Client: The target is a DprA winged helix domain-containing protein from Rhizobiaceae, possibly just one domain of it: MSRFEDIEAATLERLRALKAKPEVTINLIDMGMPLNAAGYSQEDILTVLLALEQEKIIALAPGNRLLILKDLPQ

The starting design is a 92-residue minibinder: NDEEIVNEAAEEVKKLIDTGDPKYVRTILKIVMSANRRISLKAAIKLLEELLKYVEKKLKEADEDDKELRSFLGQLDFMFGFILYLTKLEAQ

A model of the two together, with the target as the first chain:
């Protein structure tokens, strides 16, 4: 499993722990800070989030918020 | 020198922001992260605060009906805000 896939899996697991489902808005601090504390860099986390947005799973919004657009992949 | 690196990165990023083209979001991220590896935490905070001000100004100026531009600017606001928050935390 690649580093990107590890970070992606951790990010998705964090979003599930935050009860992410369509139309839910997630705060950056709640989502990203535990991942950074676990050792994932800012760039690693952002790269995953940008990929999830490209897939239309999330939308990144002003004010450090992200919106869940679709059910998370497993 | 940190000031020169900050000014060069800010200028380059602002040019890319001005394109309004979301294909540059990852390029912008790479420019900011590359600059941040070469400068102090204080200078990185200054860079990110300047870029956030610029994006928020552009959001105020953007037509509220221009969904594509507002989406692009929203991605940048999120990115710069995330980096700024973690950089400030590290600087404590």
């Amino acid at each position: 499993m690649s580093r990107f896939e590890d970070i992606e899996a951790a990010t998705l697991e964090r979003l599930r722990a935050l009860k992410a489902k369509p139309e839910v808005t997630i705060n950056l601090i709640d989502m990203g800070m535990p991942l950074n504390a676990a050792g994932y860099s800012q760039e690693d986390i952002l790269t995953v989030l940008l990929a999830l947005e490209q897939e239309k799973i999330i939308a990144l919004a002003p004010g450090n918020r992200l919106l869940i657009l679709k059910d998370l992949p497993q | 020198n940190d000031e020169e690196i900050v000014n060069e990165a800010a200028e380059e990023v602002k040019k890319l922001i001005d394109t309004g083209d979301p294909k540059y979001v990852r390029t912008i991220l790479k420019i900011v992260m590359s600059a941040n590896r070469r400068i102090s935490l204080k200078a990185a905070i200054k860079l990110l605060e300047e870029l956030l001000k610029y994006v928020e100004k552009k959001l105020k100026e953007a037509d509220e009906d221009d969904k594509e531009l507002r989406s692009f600017l929203g991605q940048l606001d999120f990115m710069f805000g995330f980096i700024l928050y973690l950089t400030k935390l590290e600087a404590q």

Where do they meet?

Consultant: The binder's second helix lies against target Glu43, Leu46 and Leu50. Its fourth helix covers a largely hydrophobic surface that includes target Leu28, Met33, Leu46, Leu49 and Leu60. Every structure and binding outcome here is computed rather than measured.

Client: How would you characterise the binding outcome of binder Met79 to Trp?

Consultant: Binding is predicted to be severely impaired. Met79, on the fourth helix, rests against target Leu46, whereas the Trp candidate has no reliable bound arrangement. The double ring probably needs more room than this spot offers. The starting design remains the parent, the one we build on.

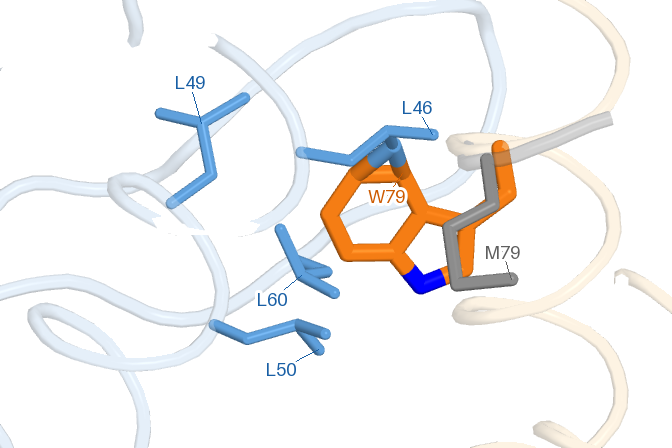
Binder Met79 to Trp, with the old side chain gray, the new one orange, and target Leu46, Leu49, Leu50 and Leu60 blue. These views use one predicted model apiece and draw its polar contacts as dashes; the description keeps to bonds found in a majority of the models.

Client: Is binding diminished with Gln75 to Arg plus Leu86 to Phe?

Consultant: No, it is predicted to be greatly enhanced, and this becomes the parent. Both sit on the fourth helix. Gln75 hydrogen-bonds to target Glu53; Arg makes that a salt bridge and also lies against target Leu50 and Leu60. Phe86 keeps leucine's contacts with target Asn36 and Gln42 and adds Gly32 and Met33, although binder Phe82 gives up target Gly32. Charge pairing and broader coverage may both help, but their contributions can't be separated.

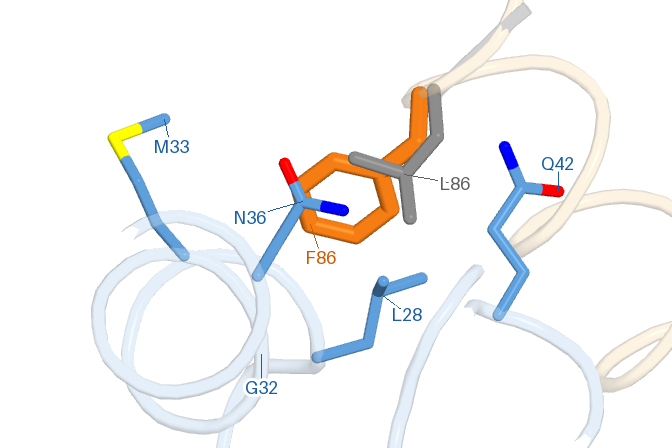
Binder Leu86 to Phe, beside target Gly32, Met33, Asn36 and Gln42.

Client: How do you rate Lys53 to Glu in the binder?

Consultant: Most likely neutral, by the prediction. Neither side chain at this third-helix position stays in contact with the target, which may be why reversing the charge matters little. The parent stands.

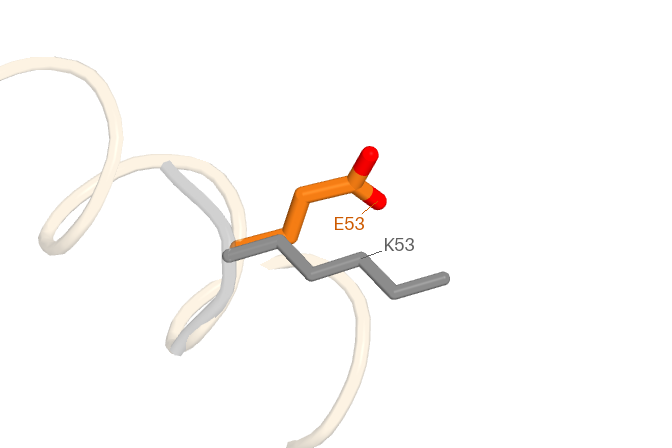
Binder Lys53 to Glu, with no target residue near enough to show.

Client: Would Lys30 to Pro hurt the binder's grip?

Consultant: Yes, it is expected to weaken binding, so Lys stays. Lys30, on the second helix, forms a salt bridge with target Glu43, which Pro only grazes. Binder Arg26 gains a hydrogen bond to target Gln54, apparently too little compensation. Proline also lacks the backbone NH a helix needs, so the cost may come from distortion rather than the missing charge.

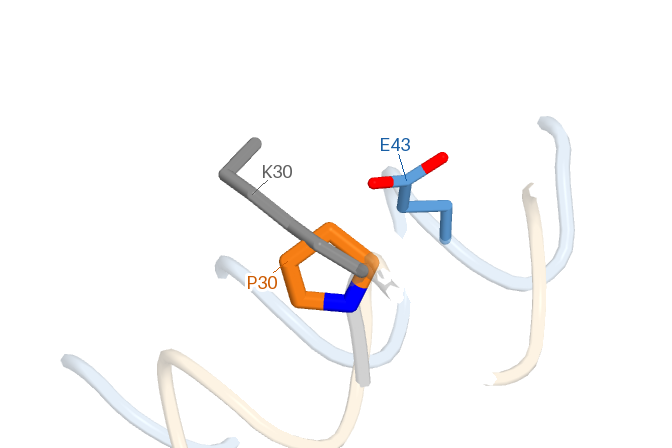
Binder Lys30 to Pro, near target Glu43.

Client: Is the Phe82 to Val candidate predicted to be the better binder?

Consultant: No, predicted far worse, and it is dropped. From the fourth helix, Phe82 reaches target Leu28, Gln42, Ile45 and Leu46. Val keeps only the leucines. A new backbone hydrogen bond to target Asn64 and extra packing by binder Phe78 and Met79 don't rescue it, suggesting Val is too short for this hydrophobic patch.

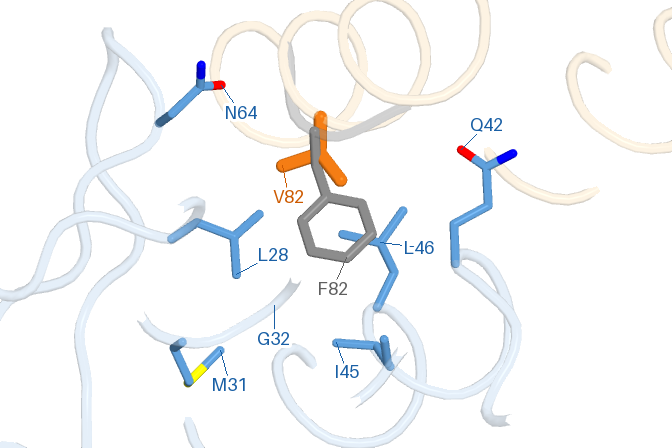
Binder Phe82 to Val, among target Leu28, Gln42, Ile45, Leu46 and Asn64.

Client: What is the binding outcome of binder Met33 to Ala?

Consultant: Improved binding is predicted, making this the parent. Like Met, Ala sits against target Glu43 from the second helix, while binder Lys30 loses its salt bridge there, so that bridge seems dispensable. The contacts don't explain the gain, though a small, helix-favoring residue may fit more easily.

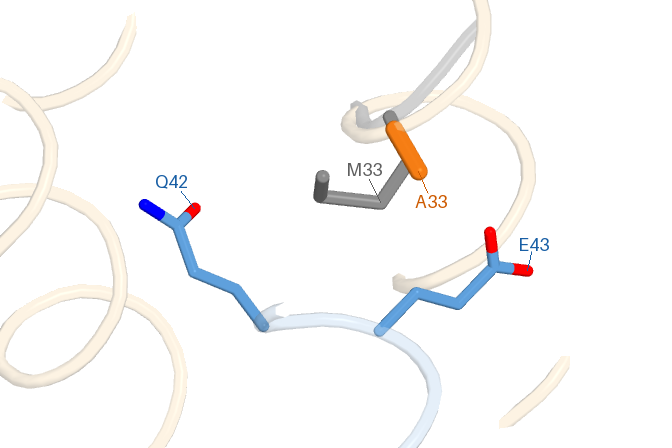
Binder Met33 to Ala, beside target Gln42 and Glu43.

Client: Is binding diminished in the Leu29 to Arg candidate?

Consultant: Yes, sharply diminished in the prediction, so Leu stays. Leu29, on the second helix, nestles against target Glu43 and Leu46. Arg touches target Leu46 and Leu50 and hydrogen-bonds to Thr47 and the Glu43 backbone. However, binder Val25 and Arg26 lose target Leu50, and binder Ala33 loses target Glu43. The long, charged side chain seems to make its contacts at its neighbors' expense.

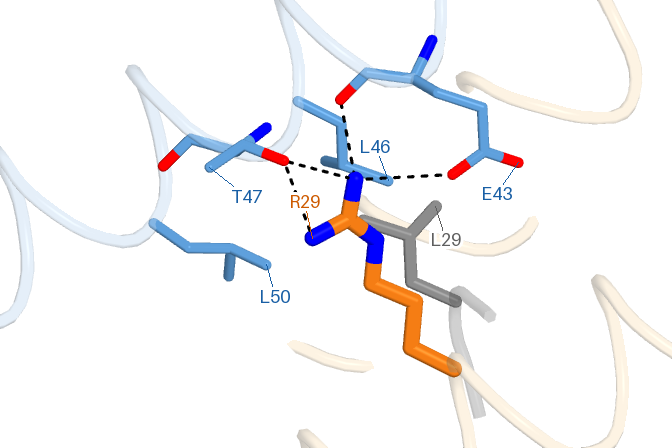
Binder Leu29 to Arg, with target Glu43, Leu46, Thr47 and Leu50.

Client: How does Phe78 to Asp rate?

Consultant: Very harmful to predicted binding, and it is rejected. Phe78, on the fourth helix, sits among target Leu28, Leu46, Leu49, Leu60 and the stretch from Asn64 to Leu66. With Asp, the binder can't be placed with confidence. Burying a short, negative side chain among leucines is probably costly.

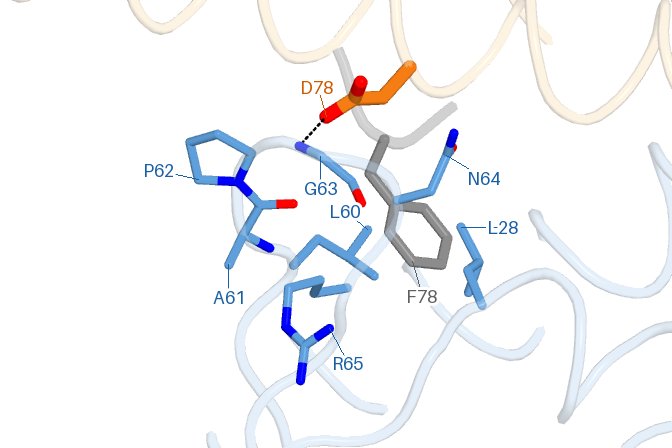
Binder Phe78 to Asp, near target Leu28, Leu60, Asn64 and Arg65.

Client: Would Phe82 to Leu with Tyr85 to Leu hurt the grip?

Consultant: No, modelled binding holds about steady, and the parent is kept. Leu82 retains target Leu28, Ile45 and Leu46, losing Gln42. One turn along, Leu85 keeps target Met33 and trades Ile29 for Leu28 and Gly32. Other contacts shift both ways; binder Phe86, for example, gains target Ser41 and Ile45 but loses Met33. In this pairing, Leu seems to supply reach that Val lacks at 82.

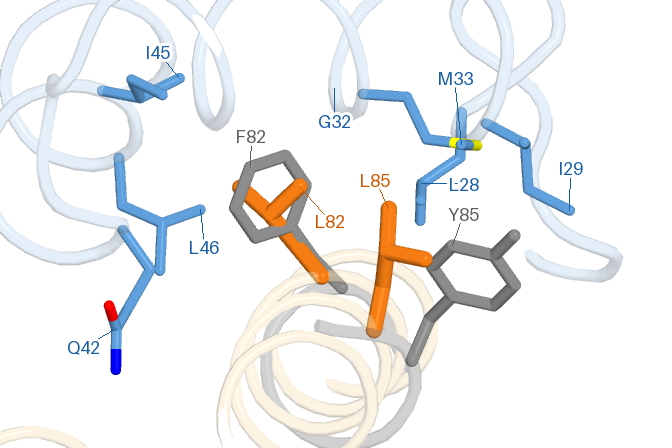
Binder Phe82 to Leu and Tyr85 to Leu, with target Leu28, Ile29, Met33, Ile45 and Leu46.

Client: Does Arg75 to Lys make a better binder?

Consultant: No, predicted comparable, so Arg stays. Lys preserves the salt bridge to target Glu53 without arginine's contacts to target Leu50 and Leu60. That suggests the positive charge matters more here than the extra packing.

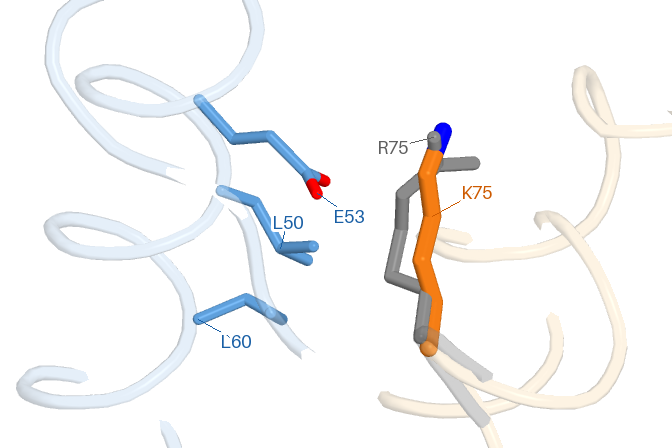
Binder Arg75 to Lys, beside target Leu50, Glu53 and Leu60.

Client: How would you characterise Gly81 to Asn?

Consultant: It improves predicted binding and gives us a new parent. Either residue at this fourth-helix position only brushes target Leu28 and Asn64. Nearby, binder Phe82 gains target Met31 and Gly32, while binder Phe78 loses target Leu46. The benefit may be indirect, with the helix steadied by replacing a flexible glycine.

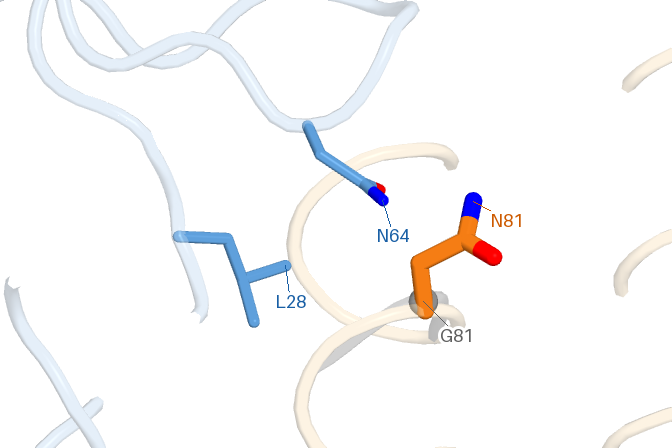
Binder Gly81 to Asn, near target Leu28 and Asn64.

Client: Is binding diminished by Tyr85 to Phe together with Thr87 to Val?

Consultant: Yes, predicted binding falls steeply, and neither is kept. Each mutation removes a hydroxyl from the fourth helix, yet Phe85 still meets target Ile29 and Met33, and Val87 still only skims target Gln42. Binder Phe78 swaps target Leu66 for Leu46, and binder Phe82 and Leu89 lose target Met31 and Met33, respectively. These shifts don't clearly explain so large a drop, and neither mutation can be blamed alone.

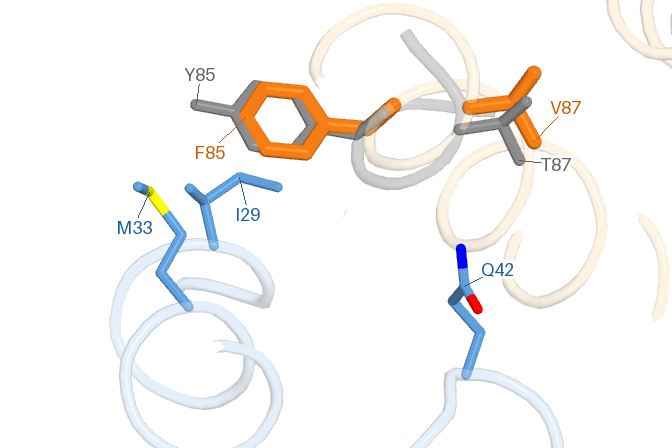
Binder Tyr85 to Phe and Thr87 to Val, with target Ile29, Met33 and Gln42.

Client: Would Leu29 to Tyr hurt the grip?

Consultant: Yes, it is expected to weaken it greatly, so the parent stands. Leu fits against target Glu43 and Leu46, but Tyr yields no trustworthy complex. Taken with the Arg result, this suggests little room for a larger, more polar residue.

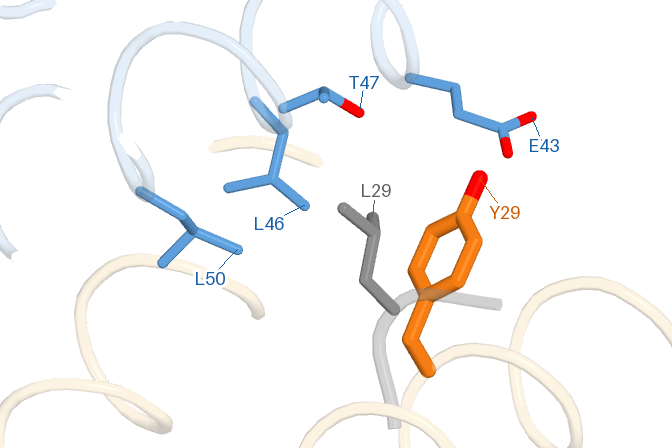
Binder Leu29 to Tyr, with target Glu43, Leu46, Thr47 and Leu50.

Client: Is the Gly74 to Asp candidate the better binder?

Consultant: No, predicted far worse, so Gly stays. Gly74, on the fourth helix, lightly touches target Leu60, Ala61 and Pro62. Asp makes no lasting contact, and binder Arg26, Arg75 and Asp77 lose target Leu50, Leu60 and Pro62, respectively. A charged side chain may keep the helix from approaching this target strand.

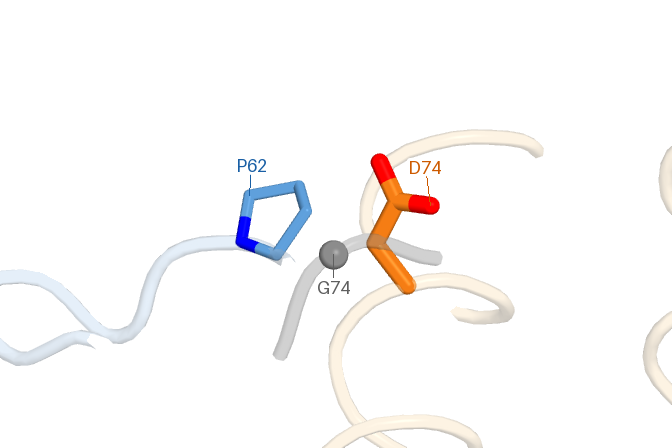
Binder Gly74 to Asp, near target Pro62.

Client: What is the outcome of Val25 to Leu combined with Phe82 to Leu?

Consultant: Severely impaired binding is predicted, and the pair is discarded. In the parent, second-helix Val25 touches target Leu50, and Phe82 spans target Leu28, Met31, Gly32, Gln42, Ile45 and Leu46. The candidate finds no dependable placement. Since Leu82 is tolerated alongside Leu85, crowding at 25 is plausible, but that comparison involves a different parent and doesn't isolate the cause.

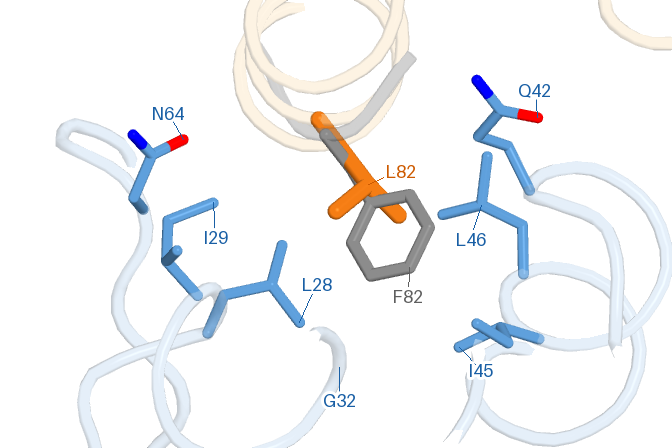
Binder Phe82 to Leu, among target Leu28, Gly32, Gln42, Ile45 and Leu46.

Client: Is binding diminished with Arg37 to His?

Consultant: No, it is predicted to be essentially undiminished, though the parent keeps Arg. Arg37, on the second helix, forms a salt bridge with target Glu43, while His has no persistent contact. The bridge apparently adds little, as is common for charge pairs open to water.

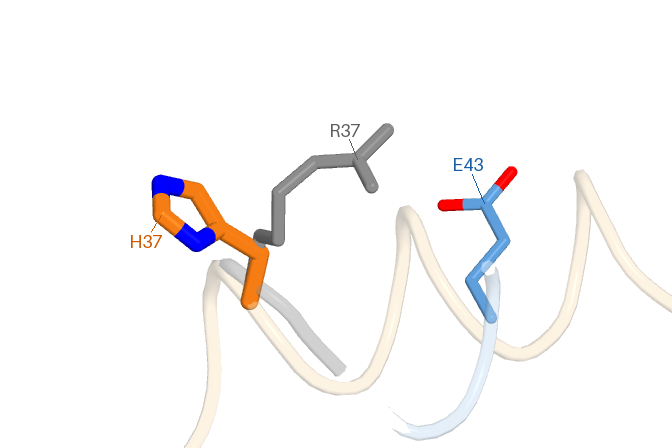
Binder Arg37 to His, near target Glu43.

Client: How do you rate Ile83 to Tyr plus Phe86 to Tyr?

Consultant: Most likely harmful to predicted binding, so neither carries forward. On the fourth helix, Tyr83 keeps isoleucine's contact with target Leu46 and adds Gln42. Tyr86 keeps phenylalanine's contacts and hydrogen-bonds to the target backbone at Ile29 and Met33. But binder Tyr85 and Leu89 lose target Met33, and binder Arg75 loses target Leu50. The lost hydrophobic packing may outweigh the new bonds, with either mutation potentially responsible.

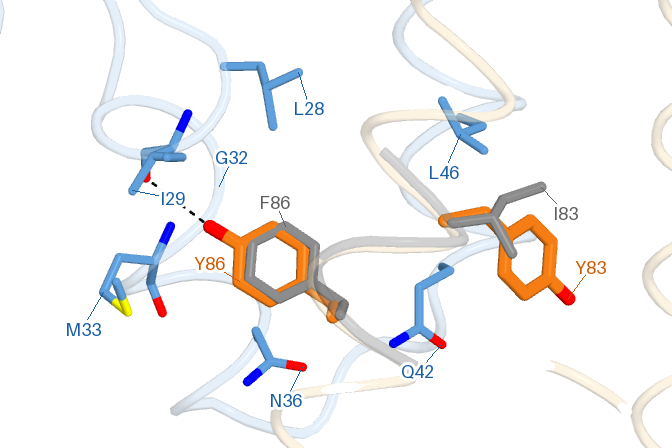
Binder Ile83 to Tyr and Phe86 to Tyr, with target Ile29, Met33, Asn36, Gln42 and Leu46.

Client: Would Phe78 to Arg hurt the grip?

Consultant: Yes, modelled binding is far weaker, and Phe stays. Arg touches target Leu60 and Ala61 and hydrogen-bonds to the Leu60 backbone, but abandons the rest of the ring's pocket, including target Leu28, Leu49 and Leu66. Binder Arg26 and Arg75 also lose packing. With Asp faring poorly too, this pocket appears to reject either charge.

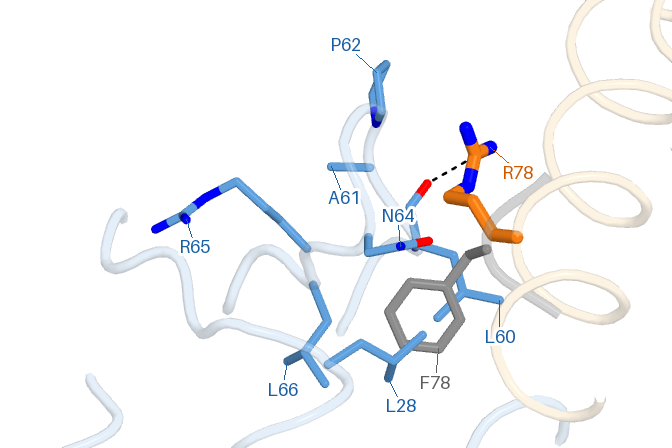
Binder Phe78 to Arg, among target Leu28, Leu60, Ala61 and Leu66.

Client: Which design comes out best overall?

Consultant: The one carrying Met33 to Ala, Gln75 to Arg, Gly81 to Asn and Leu86 to Phe. It is predicted to bind far better than the start, with a confidently modelled interface. Its sequence is: NDEEIVNEAAEEVKKLIDTGDPKYVRTILKIVASANRRISLKAAIKLLEELLKYVEKKLKEADEDDKELRSFLGRLDFMFNFILYFTKLEAQ

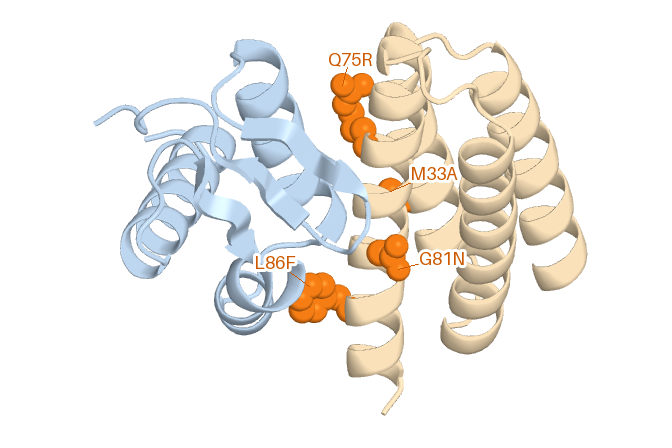
The final complex, with the target pale blue, the binder pale orange, and side chains that differ from the start as orange spheres.

Client: So what does this target want from a binder?

Consultant: The predictions favor a hydrophobic face on the binder's fourth helix, with Phe78 in the target's leucine-lined pocket and a large nonpolar residue at 82, reaching target Leu28, Ile45 and Leu46. They favor a positive Arg or Lys at 75, opposite target Glu53, in combination with Phe86 over target Gly32 and Met33. In support, they prefer binder Leu29 and Met79 against target Leu46, a small Ala at 33, Asn over Gly at 81, and Tyr85 and Thr87 over the Phe and Val pair.

On the binder, they disfavor charge at 78, Asp in place of Gly74, Val at 82, Pro at 30, larger residues at 29 or 79, paired tyrosines at 83 and 86, and paired leucines at 25 and 82. Individual salt bridges to target Glu43 look optional, and new hydrogen bonds don't appear to repay lost hydrophobic packing.